Swapping residues in a nanobody against a LytTr DNA-binding domain

A histidine on one strand of the target meets four nanobody side chains: two leucines and two aspartates. Its ring offers both a flat face for packing and nitrogens for hydrogen bonding, so it can accept greasy and polar partners alike. The target is a LytTr DNA-binding domain-containing protein from Mucilaginibacter, and the binder is a 114-residue nanobody.

Target sequence: MKQLLNFGTDFSLGAEPDNKKIRLVIYKKDLELVCRKTTLMEIKRFLDSTEEKLFKGRLQLLKDHDHILIKAKNEVAGITTRQALYNYLASVS

Starting binder: QVQLVESGGGLVQVGGSLRLSCVVSGSVRRILLIGWYRQAPGKRREMVADILPNRIRDYAGSVKGRFTISRDNAKKTSYLQMNNVKPEDTGVYYCRLRSDNEYWGQGTQVTVSS

Computed backbone of the complex, before any changes:
Amino acid sequence: MKQLLNFGTDFSLGAEPDNKKIRLVIYKKDLELVCRKTTLMEIKRFLDSTEEKLFKGRLQLLKDHDHILIKAKNEVAGITTRQALYNYLASVS
Amino acid sequence: QVQLVESGGGLVQVGGSLRLSCVVSGSVRRILLIGWYRQAPGKRREMVADILPNRIRDYAGSVKGRFTISRDNAKKTSYLQMNNVKPEDTGVYYCRLRSDNEYWGQGTQVTVSS
Repeated sequence: MKQLLNFGTDFSLGAEPDNKKIRLVIYKKDLELVCRKTTLMEIKRFLDSTEEKLFKGRLQLLKDHDHILIKAKNEVAGITTRQALYNYLASVS
Repeated sequence: QVQLVESGGGLVQVGGSLRLSCVVSGSVRRILLIGWYRQAPGKRREMVADILPNRIRDYAGSVKGRFTISRDNAKKTSYLQMNNVKPEDTGVYYCRLRSDNEYWGQGTQVTVSS
């Protein structure tokens, strides 16, 4: 079983090494739905900033008060704390 | 037509206890977060306690150890148990629900008297 961040929904977040970056993957019922390349630095910068949204494509991270909302295509995949998101991504880097 | 109705607010003495309730009516496809926020006079609305997916509970530092959030899915109700209340707990308490959309209740006043 690969290490995933589960949202308590049909969705989960995975992270895979991809050269010098991280390939973020949103799974729905264990099937890959969308993916996006990024870096831990880009994520940390977003979390520490006042920007409300990261990424423009089919996988987006949005600030939701004190939490992070994750969207895949036209669906809200889940919500997590900023610390939980950062800790997960740091653990797989 | 999702509605959140808070109840249980009122006057409570310092060191006392109070239990707030939030009843969810209407059809919600899925609940991603249910929680409580508060707003003191002249301050911005702040998070007090949330239940996130996987039953993770998150609390503001100022209430940790004193407040407990819980949920009764059968009654579609969220509770905030407030123990050992302090003057700084005074404010309007709002129930919040996040699904695909965001929903707020109208608020219930809590006043901690010294």

Residues are numbered sequentially along each chain, without an antibody numbering scheme. Every structure and outcome here is computed, and none is measured in an experiment.

That histidine is target His67. In the starting model it hydrogen bonds to binder Asp50 and touches Leu33, Leu52 and Asp58. Nearby, target Asp64 forms salt bridges with binder Arg96 and Arg98, while target His65 lies against binder Tyr37, Arg96 and Trp104. The target also presents hydrophobic strand residues, Leu69, Val76 and Ile79, and a loop that includes Asn6 to Thr9. Each variant is made from the baseline, meaning the best design so far, and compared with it. All swaps are in the binder.

Variant 1. With Leu33→Phe, Leu52→Lys and Asp100→Arg, the predicted grip on the target is far looser than before. In the baseline, Leu33 in CDR1 rests on target His67 and Ile79, Leu52 in CDR2 rests on His67 and Thr80, and Asp100 in CDR3 grazes Val76. The variant cannot be placed reliably, so its contacts are unknown. Extra bulk and charge beside His67 may disturb the packing, but no single swap can be blamed.

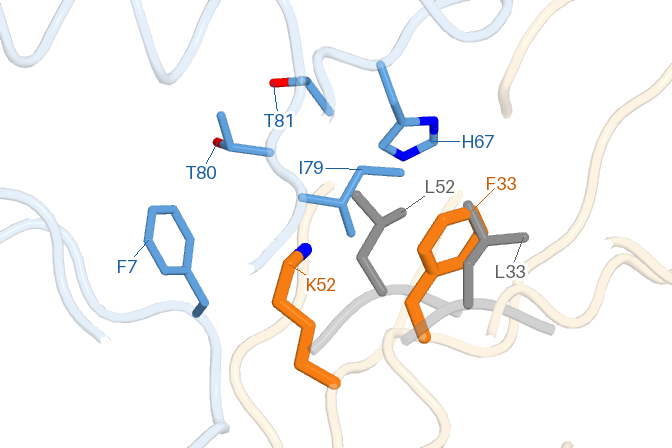
Leu52→Lys and Leu33→Phe near target His67, Ile79 and Thr80, with old side chains in gray, new ones in orange and target residues in blue. Only one of the repeated predictions is pictured each time, with dashes for its possible hydrogen bonds; only those that persist from model to model count as bonds in the text.

Variant 2. Summary for Asp100→Gln: a neutral change in predicted binding. Where the aspartate hardly reaches target Val76, the longer glutamine packs against it and hydrogen bonds to its backbone. Elsewhere, binder Leu33 loses touch with target His67, and binder Pro53 with target Gly8. These losses may offset the new bond, and the starting design remains the baseline.

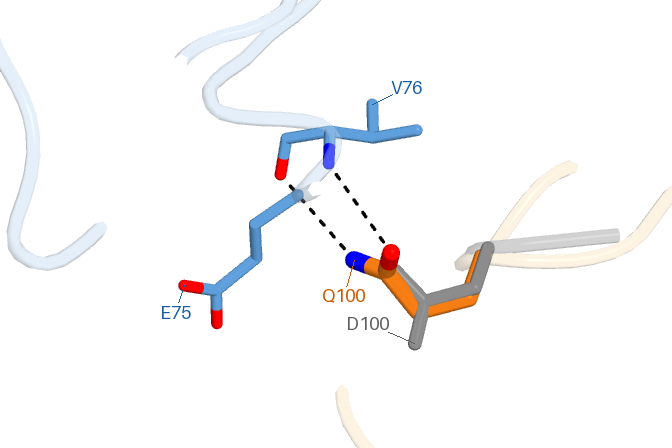
Asp100→Gln beside target Glu75 and Val76.

Variant 3. Once Arg96→Lys is made, binding is expected to decrease sharply relative to the baseline. Arg96 in CDR3 pairs with target Asp64 and leans on His65, whereas the lysine variant finds no dependable binding position. Both side chains are positive, so charge alone appears insufficient. Arginine's broad, flat guanidinium group probably serves the carboxylate and the histidine ring together in a way that lysine's small amino tip cannot.

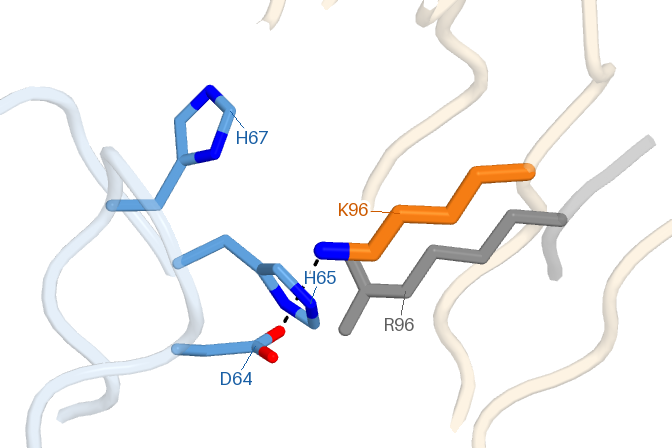
Arg96→Lys with target Asp64, His65 and His67.

Variant 4. The Asp58→Asn variant's modelled grip is tighter than before. This CDR2 position goes from packing on target His67 to merely brushing His67 and Thr81. Binder Leu32 and Arg98 gain contact with target Ile79, and Asp50 now packs on His67, although Leu33 leaves His67 and Leu52 leaves Thr80. Asparagine keeps the shape of aspartate without its charge, which may ease repulsion from binder Asp50 or target Asp66. Asn58 joins the baseline.

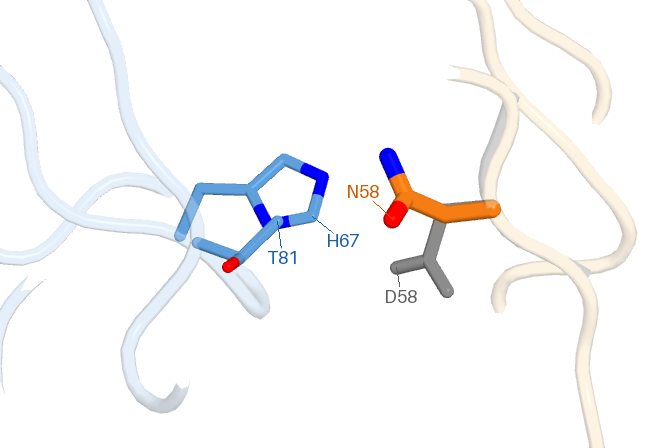
Asp58→Asn next to target His67 and Thr81.

Variant 5. Summary for Asp100→Gln, now alongside Asn58: again a neutral change in the prediction. Glutamine once more turns a glancing contact with target Val76 into packing and a backbone hydrogen bond. Binder Arg30 also gains contact with target Thr9 and a salt bridge to Glu75. Added polar contacts need not bring a net gain, perhaps because the groups involved must give up bonds to water. The baseline keeps Asp100.

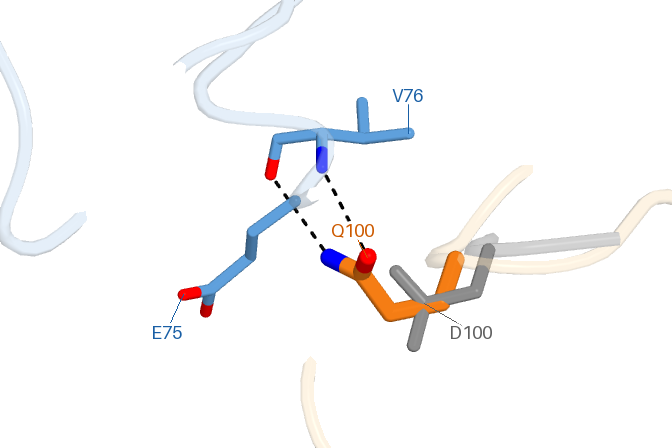
Asp100→Gln with target Glu75 and Val76.

Variant 6. With Asn58→Arg, Arg96→Ile and Asp100→Thr together, binding is expected to fall far below the baseline. The model settles on no trustworthy complex. Asn58 and Asp100 have only light contacts to lose, but isoleucine cannot replace the salt bridge from Arg96 to target Asp64. Variant 3 makes position 96 a reasonable suspect, though the other swaps may contribute.

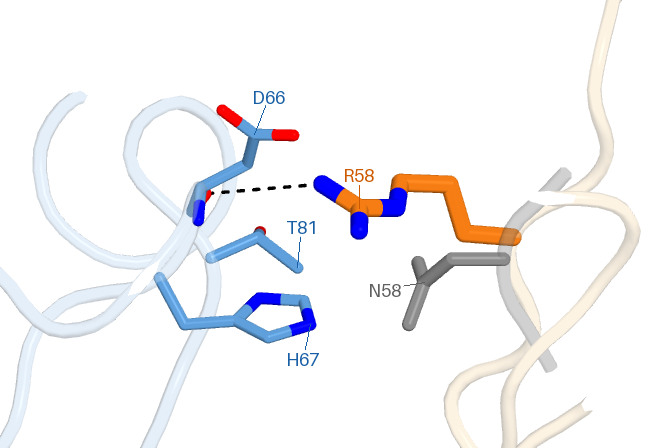
Asn58→Arg near target Asp66, His67 and Thr81.

Variant 7. The Asp50→Tyr variant is predicted to hold the target far more loosely than before. Asp50 in CDR2 both hydrogen bonds to target His67 and packs against it, and with tyrosine there is no credible bound arrangement to inspect. A short carboxylate is a natural partner for a histidine NH group. A large aromatic ring probably spoils that geometry and crowds the site.

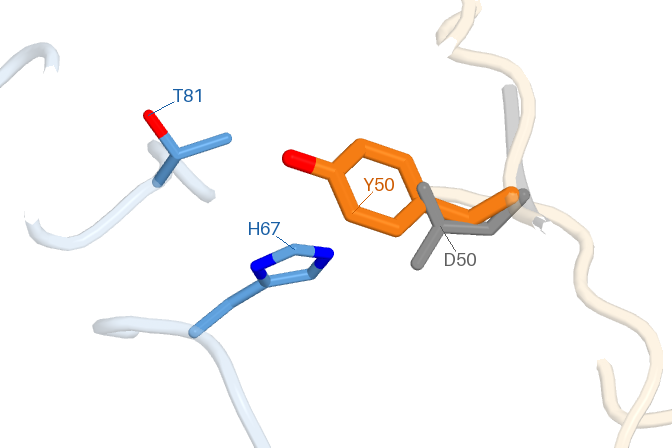
Asp50→Tyr, laid onto the earlier design's pose, with target His67 and Thr81.

Variant 8. Summary for Arg29→Gly, Arg57→Ile and Asp100→Gln: a predicted improvement. Positions 29 in CDR1 and 57 in CDR2 have no lasting target contact before or after, while Gln100 makes its familiar packing and backbone bond with target Val76. Binder Arg30 trades its own bond to Val76 for contact with Thr9 and a salt bridge to Asp10. Binder Arg96 loses its packing on target His65, and Arg98 its bridge to Asp64. Since Gln100 alone is neutral, the other swaps probably matter, individually or in combination, but the contacts do not explain how. All three are carried forward.

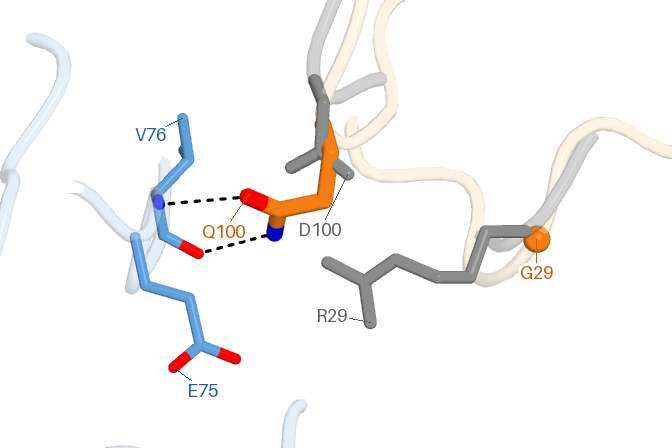
Asp100→Gln and Arg29→Gly, with target Glu75 and Val76.

Variant 9. Once Arg30→Gln, Asp50→Tyr and Glu102→His are introduced, binding is expected to drop steeply. In the baseline, Arg30 in CDR1 meets target Thr9 and Asp10, Asp50 bonds to His67, and Glu102 in CDR3 sits close to the similarly charged Asp64. The variant's position on the target is too uncertain to give new contacts. Tyr50 is damaging by itself, so it could mask any benefit from removing the negative charge at 102.

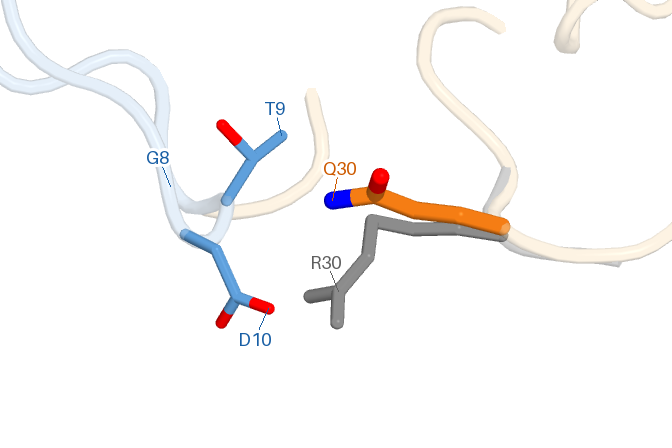
Arg30→Gln, laid onto the earlier design's pose, with target Gly8, Thr9 and Asp10.

Variant 10. With Leu33→Pro, Leu52→Gly and Arg98→Gly, the computed grip is much looser than before. All three original side chains touch target Ile79, and Leu52 also touches His67. No convincing complex emerges without them. The swaps probably strip the cover from a hydrophobic patch, and proline and glycine may also alter the loop shapes, but these effects cannot be separated here.

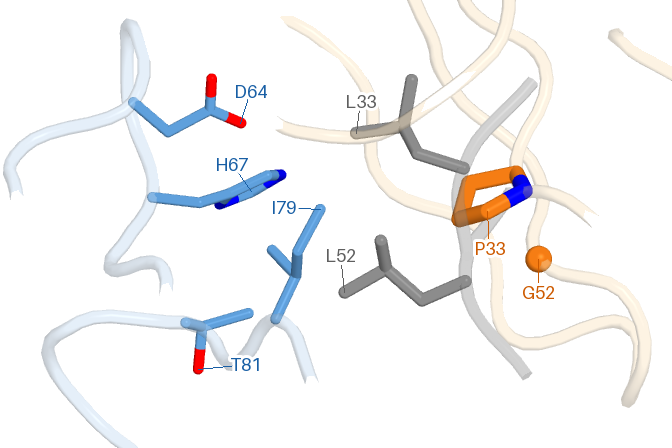
Leu52→Gly and Leu33→Pro, laid onto the earlier design's pose, with target Asp64, His67, Ile79 and Thr81.

Variant 11. Summary for Pro53→Ala: an improvement in predicted binding. Both residues sit against target Gly8, so the visible gains lie around this CDR2 position. Binder Asn54 now packs on target Phe7 and forms a backbone-to-backbone hydrogen bond with it, while binder Arg30 exchanges its bridge to Asp10 for a bond to the Gly8 backbone. Proline's ring restricts the main chain, and removing it plausibly lets CDR2 settle along the target loop. Ala53 enters the baseline.

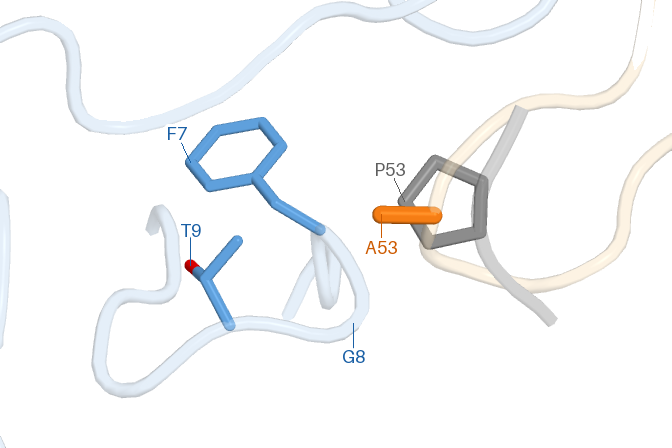
Pro53→Ala beside target Phe7, Gly8 and Thr9.

Variant 12. With Asp50→Phe, Asn54→Asp and Arg96→Lys, binding is expected to decrease greatly. Phe50 packs on target His67 and Thr81 but cannot make aspartate's hydrogen bond. Asp54 still touches target Phe7 but loses the bonds to the Asn6 and Phe7 backbones. Lys96 keeps the salt bridge to target Asp64 but lacks the His65 packing that arginine shows in the current baseline. New packing elsewhere, including binder Met47 on target Asp66, apparently fails to compensate, and each swap's share of the loss is unknown.

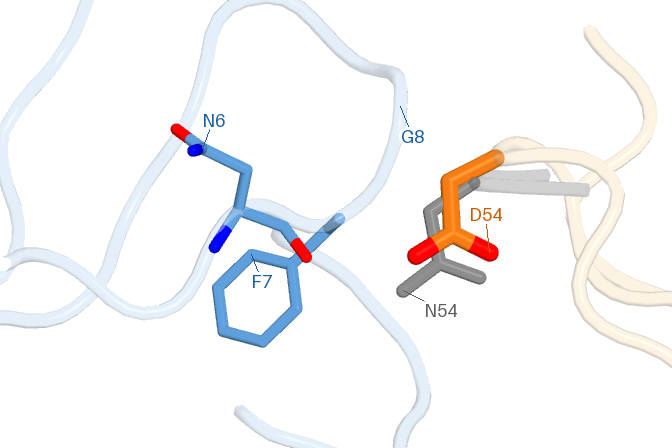
Asn54→Asp with target Asn6, Phe7 and Gly8.

Variant 13. The Ala53→Val variant's predicted grip is looser than before. Valine still touches target Gly8, but the main-chain bond between binder Asn54 and target Phe7 disappears, and binder Leu32 and Arg98 come away from Ile79. That bond is also missing with proline at 53. A small, unbranched side chain seems to allow the two backbones their closest approach, so alanine stays.

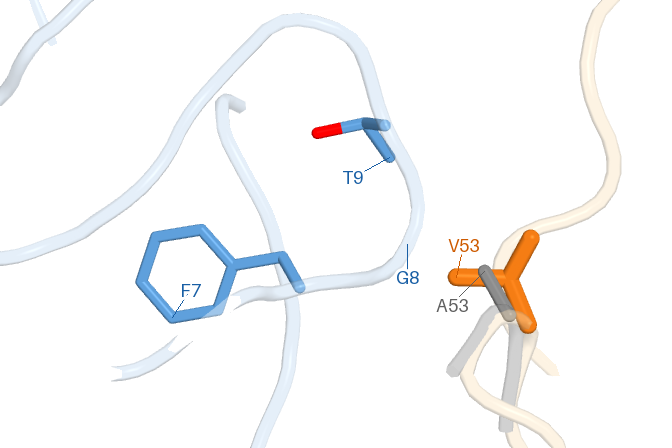
Ala53→Val near target Phe7, Gly8 and Thr9.

Variant 14. Summary for Asn54→Phe: a predicted setback. Asparagine at this CDR2 position hydrogen bonds to the backbones of target Asn6 and Phe7 and packs on Phe7, whereas phenylalanine only rests against Gly8. Its ring has no polar group to replace the amide, and its bulk probably pushes the backbones out of alignment. Placing one aromatic residue near another does not ensure that they pack together.

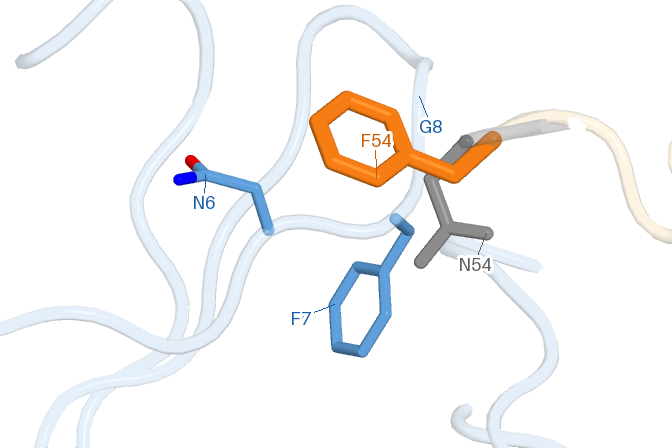
Asn54→Phe beside target Asn6, Phe7 and Gly8.

Variant 15. Once Ala53→Lys, Asn54→Met and Gln100→Phe are combined, binding is expected to fall far short of the baseline. Lys53 stays against target Gly8, but Met54 keeps none of asparagine's contacts, and Phe100 touches Val76 without the backbone bond. Binder Arg30 moves its hydrogen bond from target Gly8 to Val76, and some packing on target Ile79 and Leu69 is lost. This agrees with the single swaps at 53 and 54, though it isolates none of the three.

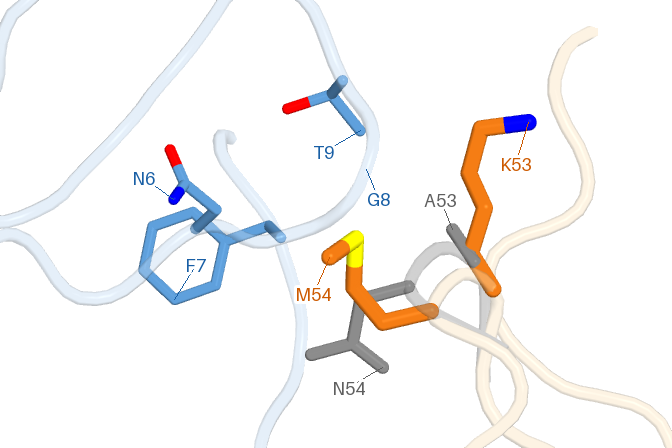
Ala53→Lys and Asn54→Met with target Asn6, Phe7, Gly8 and Thr9.

Variant 16. The Arg30→Tyr variant's modelled grip is no tighter or looser than before. Tyrosine reproduces both of arginine's contacts, hydrogen bonding to the backbone of target Gly8 and packing on Thr9. A positive charge therefore seems unnecessary at this CDR1 position. With nothing gained, the baseline keeps Arg30.

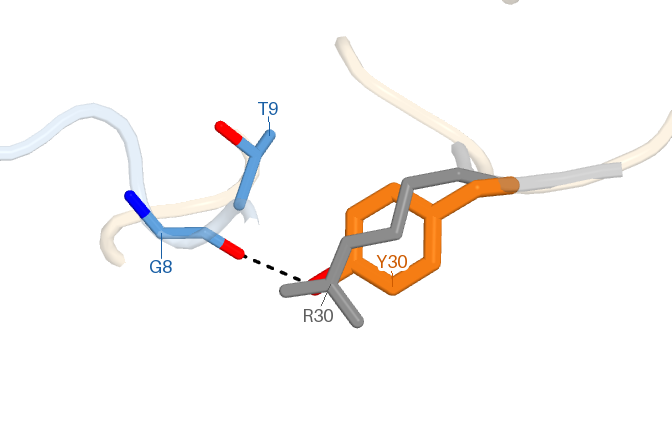
Arg30→Tyr next to target Gly8 and Thr9.

Variant 17. Summary for Ala53→Ile, Arg96→Asn and Glu102→Tyr: a large predicted setback. Ile53 touches target Phe7 as well as Gly8, and Tyr102 replaces a like-charge encounter with packing and a hydrogen bond to target Asp64. Asn96, however, holds neither Asp64 nor His65, and binder Tyr37, Leu32 and Arg30 each lose an interaction too. Losing Arg96 and branching at 53 are both plausible causes, and whether Tyr102 would help alone remains open.

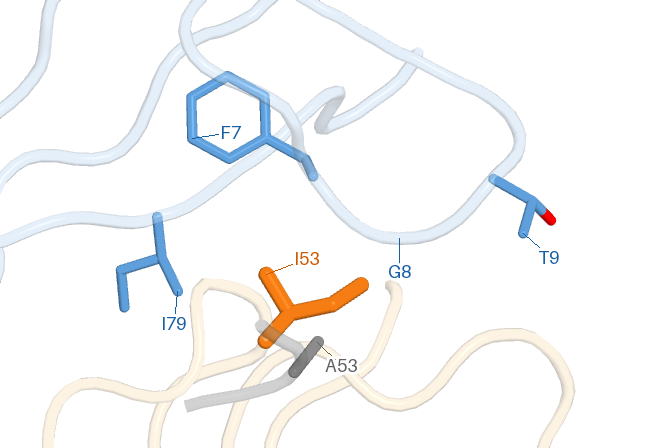
Ala53→Ile with target Phe7, Gly8, Thr9 and Ile79.

Variant 18. With Arg30→Ile, binding is expected to stay about level with the baseline. Isoleucine gives up the hydrogen bond to target Gly8 and only skims Thr9. Since arginine, tyrosine and isoleucine fare alike, those contacts probably contribute little, and the baseline is unchanged.

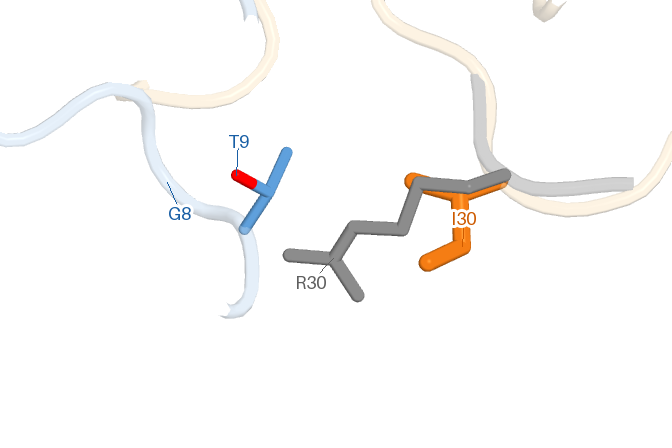
Arg30→Ile beside target Gly8 and Thr9.

The best design overall is variant 11, which carries Arg29→Gly, Pro53→Ala, Arg57→Ile, Asp58→Asn and Asp100→Gln. It is predicted to bind far better than the starting design, and its interface is modelled with confidence.

Final binder: QVQLVESGGGLVQVGGSLRLSCVVSGSVGRILLIGWYRQAPGKRREMVADILANRIINYAGSVKGRFTISRDNAKKTSYLQMNNVKPEDTGVYYCRLRSQNEYWGQGTQVTVSS

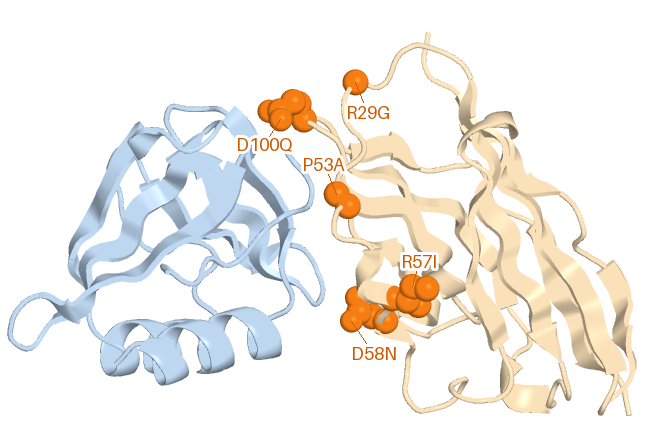
The whole final complex, with the target in pale blue, the binder in pale orange and the side chains that differ from the start as orange spheres.

For this target, the predictions favor arginine at binder position 96, spanning target Asp64 and His65, and aspartate at 50, bonding to His67. Even lysine is a poor substitute for the first, and every variant with an aromatic ring in place of the second fares badly. Against the target loop from Asn6 to Gly8, they favor a small alanine at 53 followed by asparagine at 54, which together allow hydrogen bonds to the target backbone. Proline or valine at 53 and a bulky hydrophobic residue at 54 are best avoided, and neutral asparagine is preferred to aspartate at 58.

The favored design also keeps binder Leu32, Leu33, Leu52 and Arg98 around target Ile79, and framework Tyr37 and Trp104 against His65, although none of these is tested alone. Position 30 tolerates quite different side chains, and Gln100 accompanies a predicted gain only when introduced with Gly29 and Ile57. Above all, the predictions favor preserving the polar partners of target Asp64 and His67 while letting CDR2 lie close along the target's backbone.